# Fitting a minibinder to an Activator of Hsp90 ATPase-like protein

The surface covered by this binder combines strands, which carry hydrophobic and charged side chains, with loops rich in proline and aromatic residues. It belongs to an Activator of Hsp90 ATPase-like protein from Salinicoccus, possibly a single domain of it. The 88-residue binder meets it with two of its helices.

Target sequence: MNTEYSTNEYNAYQKLEIDINATTEDIFYFFGTTEGSKKWFPELTFEDEPRPEKLFFEKGDGTHDHLYILDYAEPRRLMFTWDPGDVSLEVHDIDEDNVRVTFEERMPLAFKGIVKDFTGWYFQIENLKHIAETGELKEMDEEAFQTLEKKVREKLGR

Starting binder: SLQLRIAKAVLPWAIRKIREMGNVSDDDMEEFVEIMGQAMMQLTTDDLREQRDLLKETLAEVDGSEKDVVEFLERSIAVADKILKARS

Backbone model:
């Protein structure tokens, strides 16, 4: 996976780029629909399919957060609020059976949770690849998370 | 605009977090106010006025006993006013 970290006066950014052996339609199924997203990101539910304007994120305590869809361009692009920032996914064809997914995340610099949130999304995008190619998920390795968290912190100078 | 939609979304997020904490530290309050302030700095003047109106409307609707929510809203309005004054 290719990674890029940057900041400006107001925001921090994580850009991830990954090649996946899958079709565009398969990848959009996984990130743009409730059925597909439940297979790798079970907290998410799209409202008002097939033209959703909202997501909700189910928390472990039985409550949920509302997220707003900022762009929904089937079969190639999804952007939504990921409080207090936003995330986007975009699919680019390599060939008939291979795509490149670009993931971008923006967080306000004042948000204390930037490094953990960027680290979490890295592993979520790895799982998108794994579910699309194998039908299985990787369990979160806490040591790998802490190792990447340290690298992300160093790259952002935090 | 996209920036206004983002700033608007910060509001319910911050209120929810404040309510979940039950007793917000000064450092956490400063974080919430600074996140809102950074979002508002990126708005056009017209969009900033709209965001300030939303903050004022929300403050008018919140129970006065929710002291941390009231503080967040009052400080956020003050930041919006400061930015508007600096632009005038």
């Amino acid at each position: 996976m290719n990674t890029e970290y940057s900041t400006n006066e107001y925001n921090a950014y994580q850009k991830l780029e990954i090649d996946i052996n899958a079709t565009t339609e398969d990848i959009f199924y996984f990130f743009g629909t409730t059925e597909g997203s439940k297979k790798w990101f079970p907290e998410l539910t799209f409202e008002d399919e097939p033209r959703p304007e909202k997501l909700f994120f189910e928390k472990g305590d039985g409550t949920h957060d509302h997220l707003y869809i900022l762009d929904y361009a089937e079969p190639r692009r999804l952007m939504f609020t990921w409080d207090p920032g936003d995330v986007s996914l975009e699919v680019h064809d390599i060939d008939e059976d291979n795509v490149r997914v670009t993931f971008e995340e923006r967080m306000p610099l004042a948000f204390k949770g930037i490094v953990k949130d960027f680290t979490g999304w890295y592993f979520q995008i790895e799982n998108l690849k794994h579910i699309a190619e194998t039908g299985e998920l990787k369990e979160m390795d806490e040591e790998a998370f802490q190792t990447l968290e340290k690298k992300v912190r160093e790259k952002l100078g935090r | 605009s996209l920036q206004l939609r983002i700033a608007k979304a910060v509001l319910p997020w911050a209120i929810r977090k404040i309510r979940e904490m039950g007793n917000v530290s000064d450092d956490d309050m400063e974080e919430f106010v600074e996140i809102m302030g950074q979002a508002m700095m990126q708005l056009t003047t017209d969009d900033l006025r709209e965001q300030r109106d939303l903050l004022k409307e929300t403050l008018a609707e919140v129970d006065g006993s929710e002291k941390d929510v009231v503080e967040f809203l009052e400080r956020s309005i003050a930041v919006a006013d400061k930015i508007l004054k600096a632009r005038s």

All structures here are computed, and each edit's effect is inferred from how a prediction rates the interface, not from measurement. Every step edits the reference, the best design so far. Edits always refer to binder residues.

## The loops around target Pro84 and Phe111

Step 1. Problem: What follows from Trp13→Tyr + Glu61→Asn + Lys85→Ala?

Solution: Predicted affinity falls sharply. In the reference, Trp13 on helix 1 lies against target Asp83, Pro84 and Phe111, while the other two positions make no lasting contact. The variant cannot be placed reliably. A smaller ring may cover less of this patch, but the distant edits could also matter.

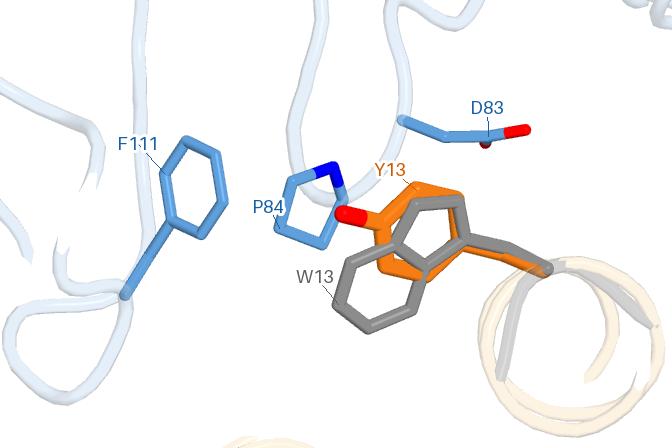
Trp13→Tyr overlaid on the reference pose near target Asp83, Pro84 and Phe111, with the old side chain gray, the new one orange and target residues blue. In every panel, a dashed line is a polar contact in that particular model; the description keeps to bonds found in a majority of the models.

Step 2. Problem: How does helix 2 respond to Glu31→Ala + Ile35→Leu + Gln38→Lys?

Solution: The variant is expected to be a much weaker binder. Ile35 normally nestles among target Pro84, Pro108, Ala110 and Phe111. Glu31 hydrogen-bonds to the target backbone at Lys112, and Gln38 does so at Leu109 and Ala110. Alanine cannot make such a side-chain bond, and leucine branches differently from isoleucine, but no dependable pose emerges to distinguish these effects.

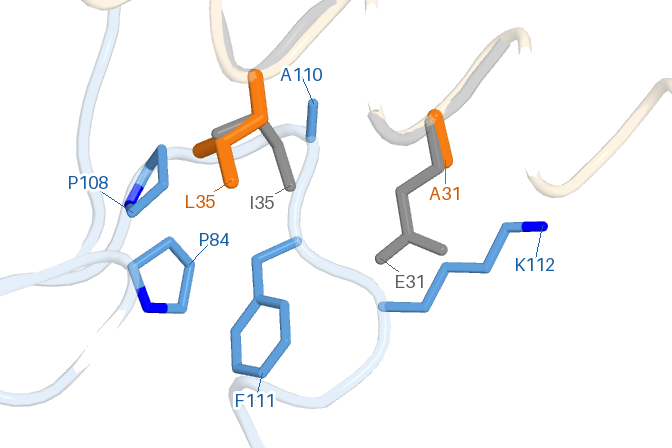
Ile35→Leu and Glu31→Ala overlaid on the reference pose by target Pro84, Phe111 and Lys112.

Step 3. Problem: What about Ile6→Phe + Asp27→Pro + Glu34→Ala?

Solution: Predicted affinity drops steeply, and the binder's position becomes uncertain. The original contacts are modest: Ile6 grazes target Asp86 and Arg106, Asp27 brushes Lys112, and Glu34 rests on Ala110. They hardly explain the loss, though proline might disturb helix 2.

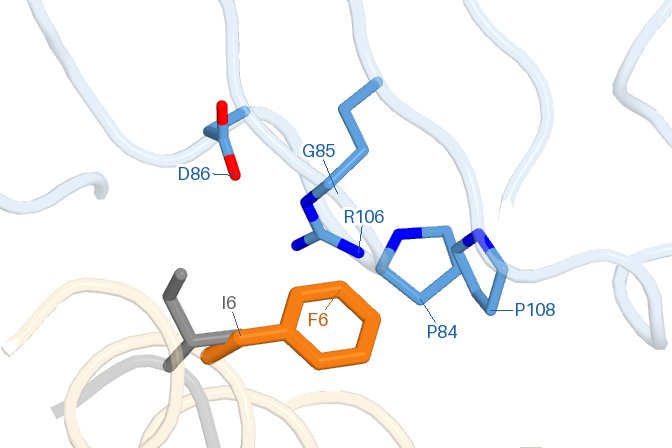
Ile6→Phe overlaid on the reference pose near target Asp86 and Arg106.

Step 4. Problem: Where does Trp13→Tyr + Glu31→Gln + Ile35→Met lead?

Solution: It leads to a far weaker predicted binder, with no trustworthy pose. Trp13 and Ile35 both touch target Pro84 and Phe111, so this patch changes from two sides. Methionine is more flexible than isoleucine, and Gln31 removes a negative charge beside target Lys112. Any of these changes could contribute.

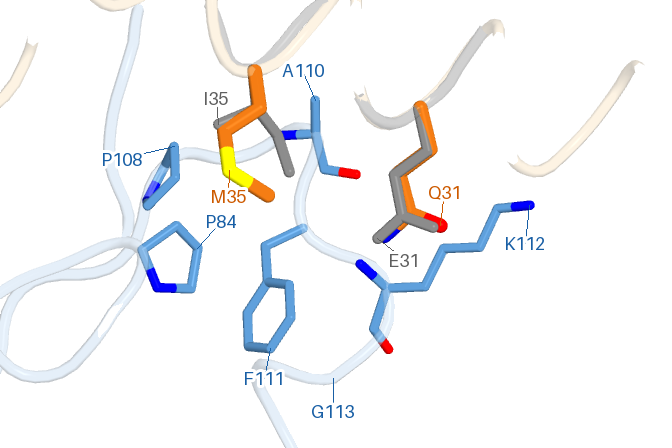
Ile35→Met and Glu31→Gln overlaid on the reference pose by target Pro84, Phe111 and Lys112.

Step 5. Problem: What happens with Trp13→Lys + Arg16→Asn + Ile35→Met?

Solution: Predicted affinity falls heavily, and the binder adopts a different pose. Arg16's salt bridges to target Asp65 and Asp83 disappear, and neither Asn16 nor Met35 keeps a regular contact. Lys13 instead meets target Glu58 and hydrogen-bonds to the backbone of target Pro42. Losing both ring packing and charge pairing plausibly unseats the binder.

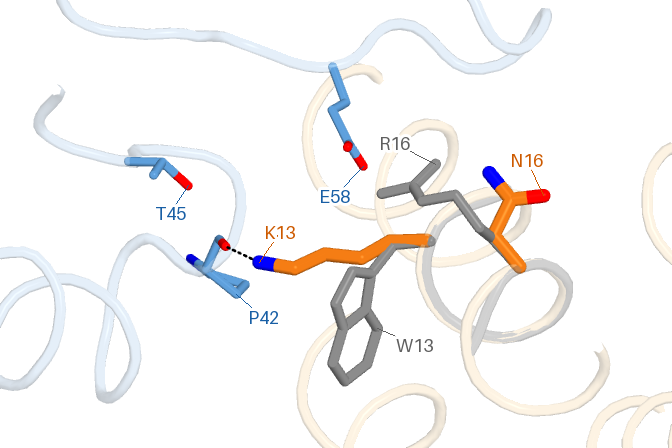
Trp13→Lys and Arg16→Asn, with the old binder overlaid on the new pose, near target Pro42, Thr45 and Glu58.

## Target Tyr10 and the neighboring loops

Step 6. Problem: How does Val10→Leu + Trp13→Tyr + Gln38→Leu fare?

Solution: A much weaker binder is expected. Val10 only skims target Pro84, whereas Gln38 leans on target Tyr10 as well as bonding to the nearby loop backbone. Leucine gives up those hydrogen bonds at position 38 and adds bulk at position 10. The pose is too uncertain to show what either does.

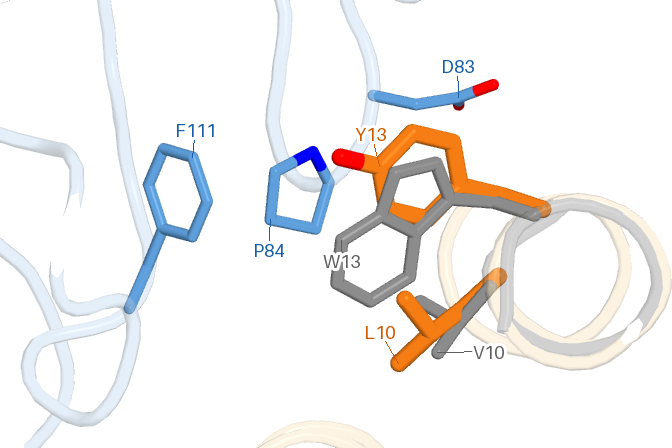
Trp13→Tyr and Val10→Leu overlaid on the reference pose by target Asp83, Pro84 and Phe111.

Step 7. Problem: What is the effect of Ile35→Thr + Gln38→Arg + Gln42→Ile?

Solution: Predicted affinity plunges, leaving no reliable placement. Threonine brings a hydroxyl to Ile35's largely nonpolar site, and arginine puts a long, charged chain in Gln38's place by target Tyr10. Gln42 rests on that tyrosine and hydrogen-bonds to target Asn11, which an isoleucine side chain cannot do.

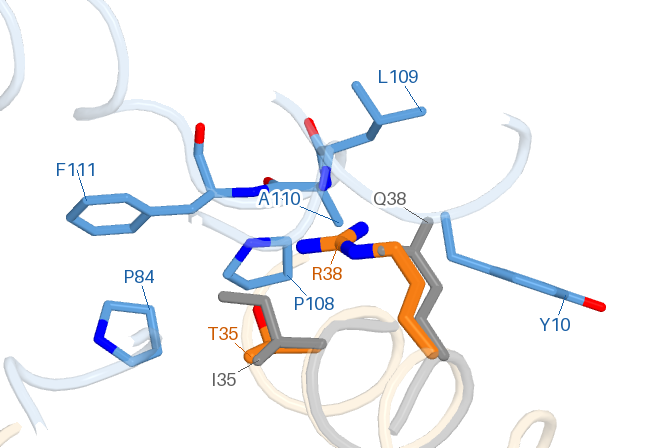
Ile35→Thr and Gln38→Arg overlaid on the reference pose by target Tyr10, Pro108 and Phe111.

Step 8. Problem: What does Ile6→Thr + Ala9→Leu + Gln38→Tyr do?

Solution: The design is expected to bind far more weakly. Thr6 remains marginal, and Leu9 presses on target Tyr68, which alanine only grazed. Tyr38 contacts target Tyr10 and Leu109 but loses glutamine's backbone hydrogen bonds. The new packing apparently does not compensate, and the larger side chains may fit awkwardly.

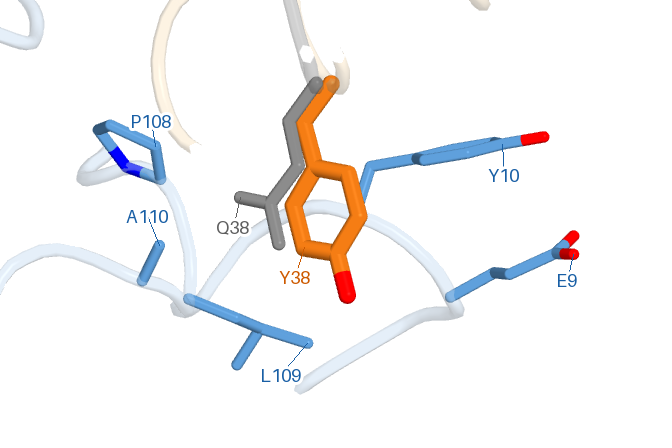
Gln38→Tyr beside target Tyr10, Leu109 and Ala110.

Step 9. Problem: What comes of Glu20→Asn + Glu31→Ser + Ile35→Phe?

Solution: Predicted affinity is much lower, and the pose is unresolved. Neutral Asn20 cannot keep Glu20's salt bridge to target Lys59. Serine may be too short to reach the target backbone at Lys112, and phenylalanine may crowd the space Ile35 fills.

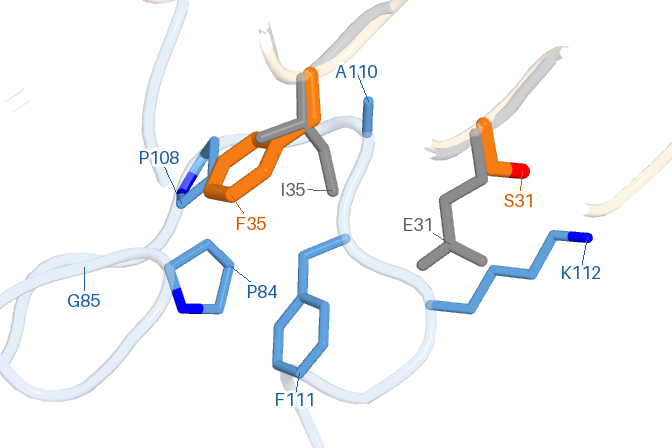
Ile35→Phe and Glu31→Ser overlaid on the reference pose by target Pro84, Phe111 and Lys112.

## Target Tyr68 and the surrounding surface

Step 10. Problem: How does helix 1 respond to Ile6→Arg + Pro12→Glu + Trp13→Tyr?

Solution: Predicted affinity rises sharply, and all three edits enter the reference. Arg6 turns a glancing contact into a salt bridge with target Asp86 and lies against Arg106 despite their like charges. Pro12 had no lasting contact, but Glu12 packs against target Tyr68 and hydrogen-bonds to it. Removing proline may also steady the helix.

Tyr13 keeps target Asp83 and Pro84 but loses Phe111, while Gln38 gains packing against target Ala110. Since Tyr13 also appears in steps 1, 4 and 6, its companions probably drive the gain, though neither is tested alone.

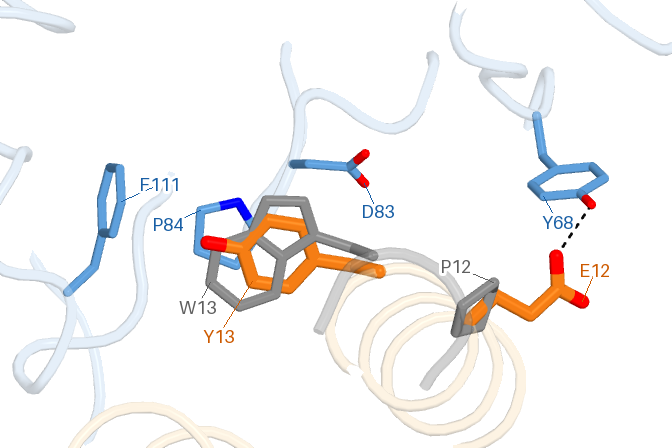
Trp13→Tyr and Pro12→Glu beside target Tyr68, Asp83, Pro84 and Phe111.

Step 11. Problem: What follows from Val10→Thr + Gln38→Leu + Glu57→Arg?

Solution: This variant is expected to be a stronger binder and becomes the reference. Leu38 gives up glutamine's hydrogen bonds but packs against target Tyr10, Pro108, Leu109 and Ala110. Thr10 still just skims target Pro84, and Arg57 on helix 3 makes no steady contact. Nonpolar packing by Leu38 is the likeliest explanation, although step 6 shows that it does not guarantee a gain in every background.

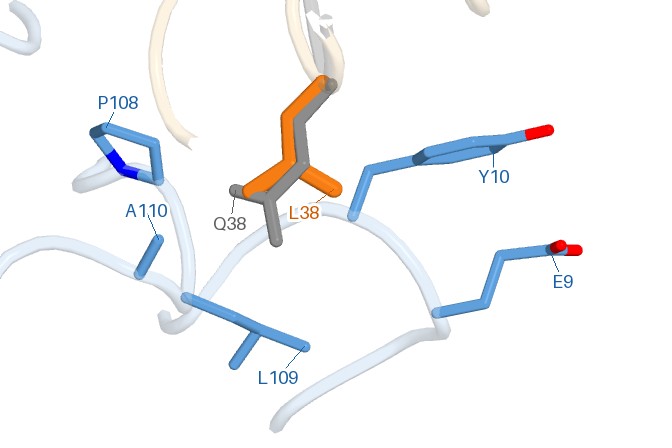
Gln38→Leu beside target Tyr10, Pro108, Leu109 and Ala110.

Step 12. Problem: How does Glu12→Leu + Glu34→Leu + Gln42→Glu compare?

Solution: Predicted affinity falls a long way, and the pose shifts. Leu12 still touches target Tyr68 but cannot hydrogen-bond to it. Leu34 loses a faint contact with target Ala110, and Glu42 leaves target Tyr10 and Asn11, merely brushing Asn8. Arg5 gains packing on target Met79 but loses its hydrogen bond to the target backbone at Ile69, and Arg16 parts from target Asp65. The replaced polar residues may help hold the binder in register.

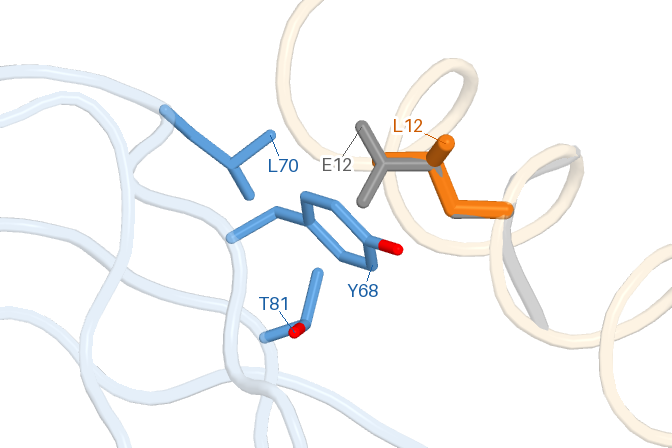
Glu12→Leu, with the old binder overlaid on the new pose, near target Tyr68, Leu70 and Thr81.

## The target's strands and the Pro108–Lys112 stretch

Step 13. Problem: What happens with Ala9→Val + Glu34→Leu + Leu38→Val?

Solution: The result is a far weaker predicted binder. Val9 gains packing on target Tyr68 and Thr81, and Leu34 settles against target Ala110. The shorter Val38, however, retains only target Tyr10, losing Pro108, Leu109 and Ala110. Reach at position 38 seems to matter, and extra bulk at position 9 may also hurt.

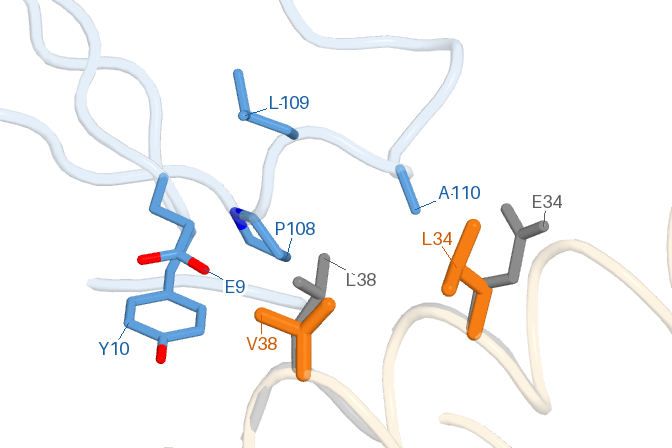
Leu38→Val and Glu34→Leu beside target Tyr10, Pro108, Leu109 and Ala110.

Step 14. Problem: What is the effect of Leu2→Ala + Glu20→Gly + Asp27→Ser?

Solution: Predicted affinity drops greatly, with no settled pose. Leu2 covers target Leu70 and Met79, a hydrophobic pair that alanine probably cannot reach. Glycine removes Glu20's salt bridge with target Lys59 and may loosen helix 1. Asp27 has no regular contact to lose.

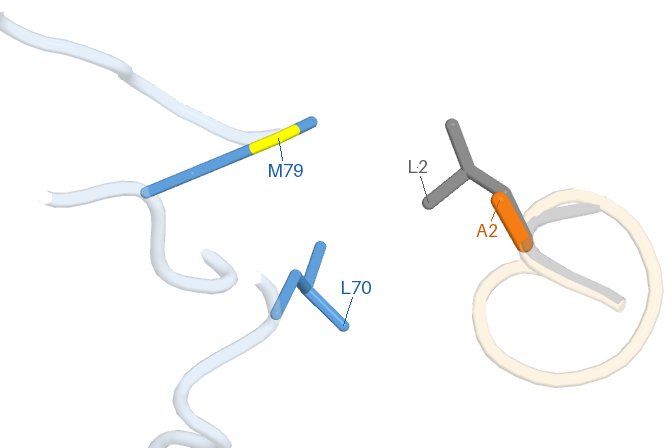
Leu2→Ala overlaid on the reference pose by target Leu70 and Met79.

Step 15. Problem: Where does Ala9→Glu + Arg16→Lys + Glu31→Asp lead?

Solution: A much weaker binder is expected, and its placement is unclear. Glu9 would bring negative charge near target Asp83. The other edits preserve charge but alter geometry: lysine lacks the broad head of Arg16, which pairs with target Asp65 and Asp83, and aspartate may fall short of the target backbone at Lys112.

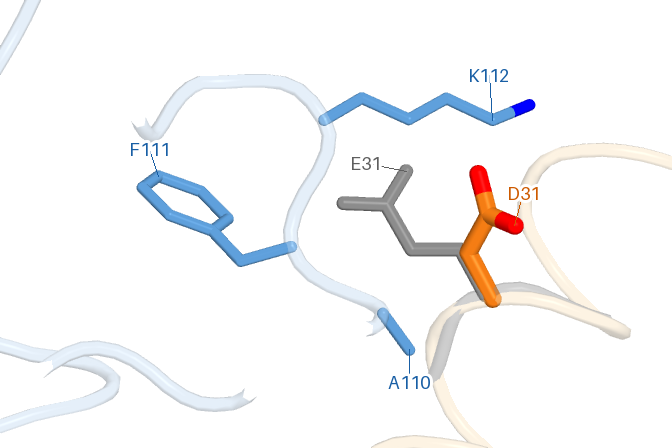
Glu31→Asp overlaid on the reference pose by target Ala110, Phe111 and Lys112.

## What this target wants

The best design comes from step 11 and carries Ile6→Arg + Val10→Thr + Pro12→Glu + Trp13→Tyr + Gln38→Leu + Glu57→Arg. Its interface is confidently modelled, and its predicted affinity is far above the starting binder's.

Final binder: SLQLRRAKATLEYAIRKIREMGNVSDDDMEEFVEIMGLAMMQLTTDDLREQRDLLKRTLAEVDGSEKDVVEFLERSIAVADKILKARS

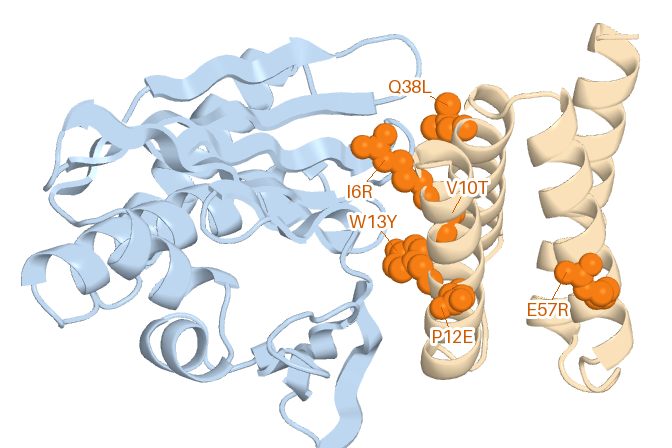
The final complex, with the target pale blue, the binder pale orange and side chains that differ from the start as orange spheres.

On helix 1, the predictions favor hydrophobic Leu2 over target Leu70 and Met79, and an aromatic residue at position 13 against target Pro84. Polar partners complete this face: Arg5 for the target's Ile69 backbone, Arg6 for its Asp86, Glu12 for its Tyr68, Arg16 for its Asp65 and Asp83, and Glu20 for its Lys59.

On helix 2, they favor nonpolar side chains of the right shape: Ile35 among the target's Pro84, Pro108, Ala110 and Phe111, and Leu38 reaching from its Tyr10 to its Pro108–Ala110 stretch, with Met41 also on that tyrosine. Glu31 and Gln42 flank this core with hydrogen bonds to the target's Lys112 backbone and Asn11.

Because edits always come in groups, the warnings apply to combinations rather than single residues. The predictions disfavor designs that enlarge Ala9, shorten Leu2 or Leu38, strip away the polar partners, or replace Ile35, Glu31 or Arg16, even with close chemical relatives.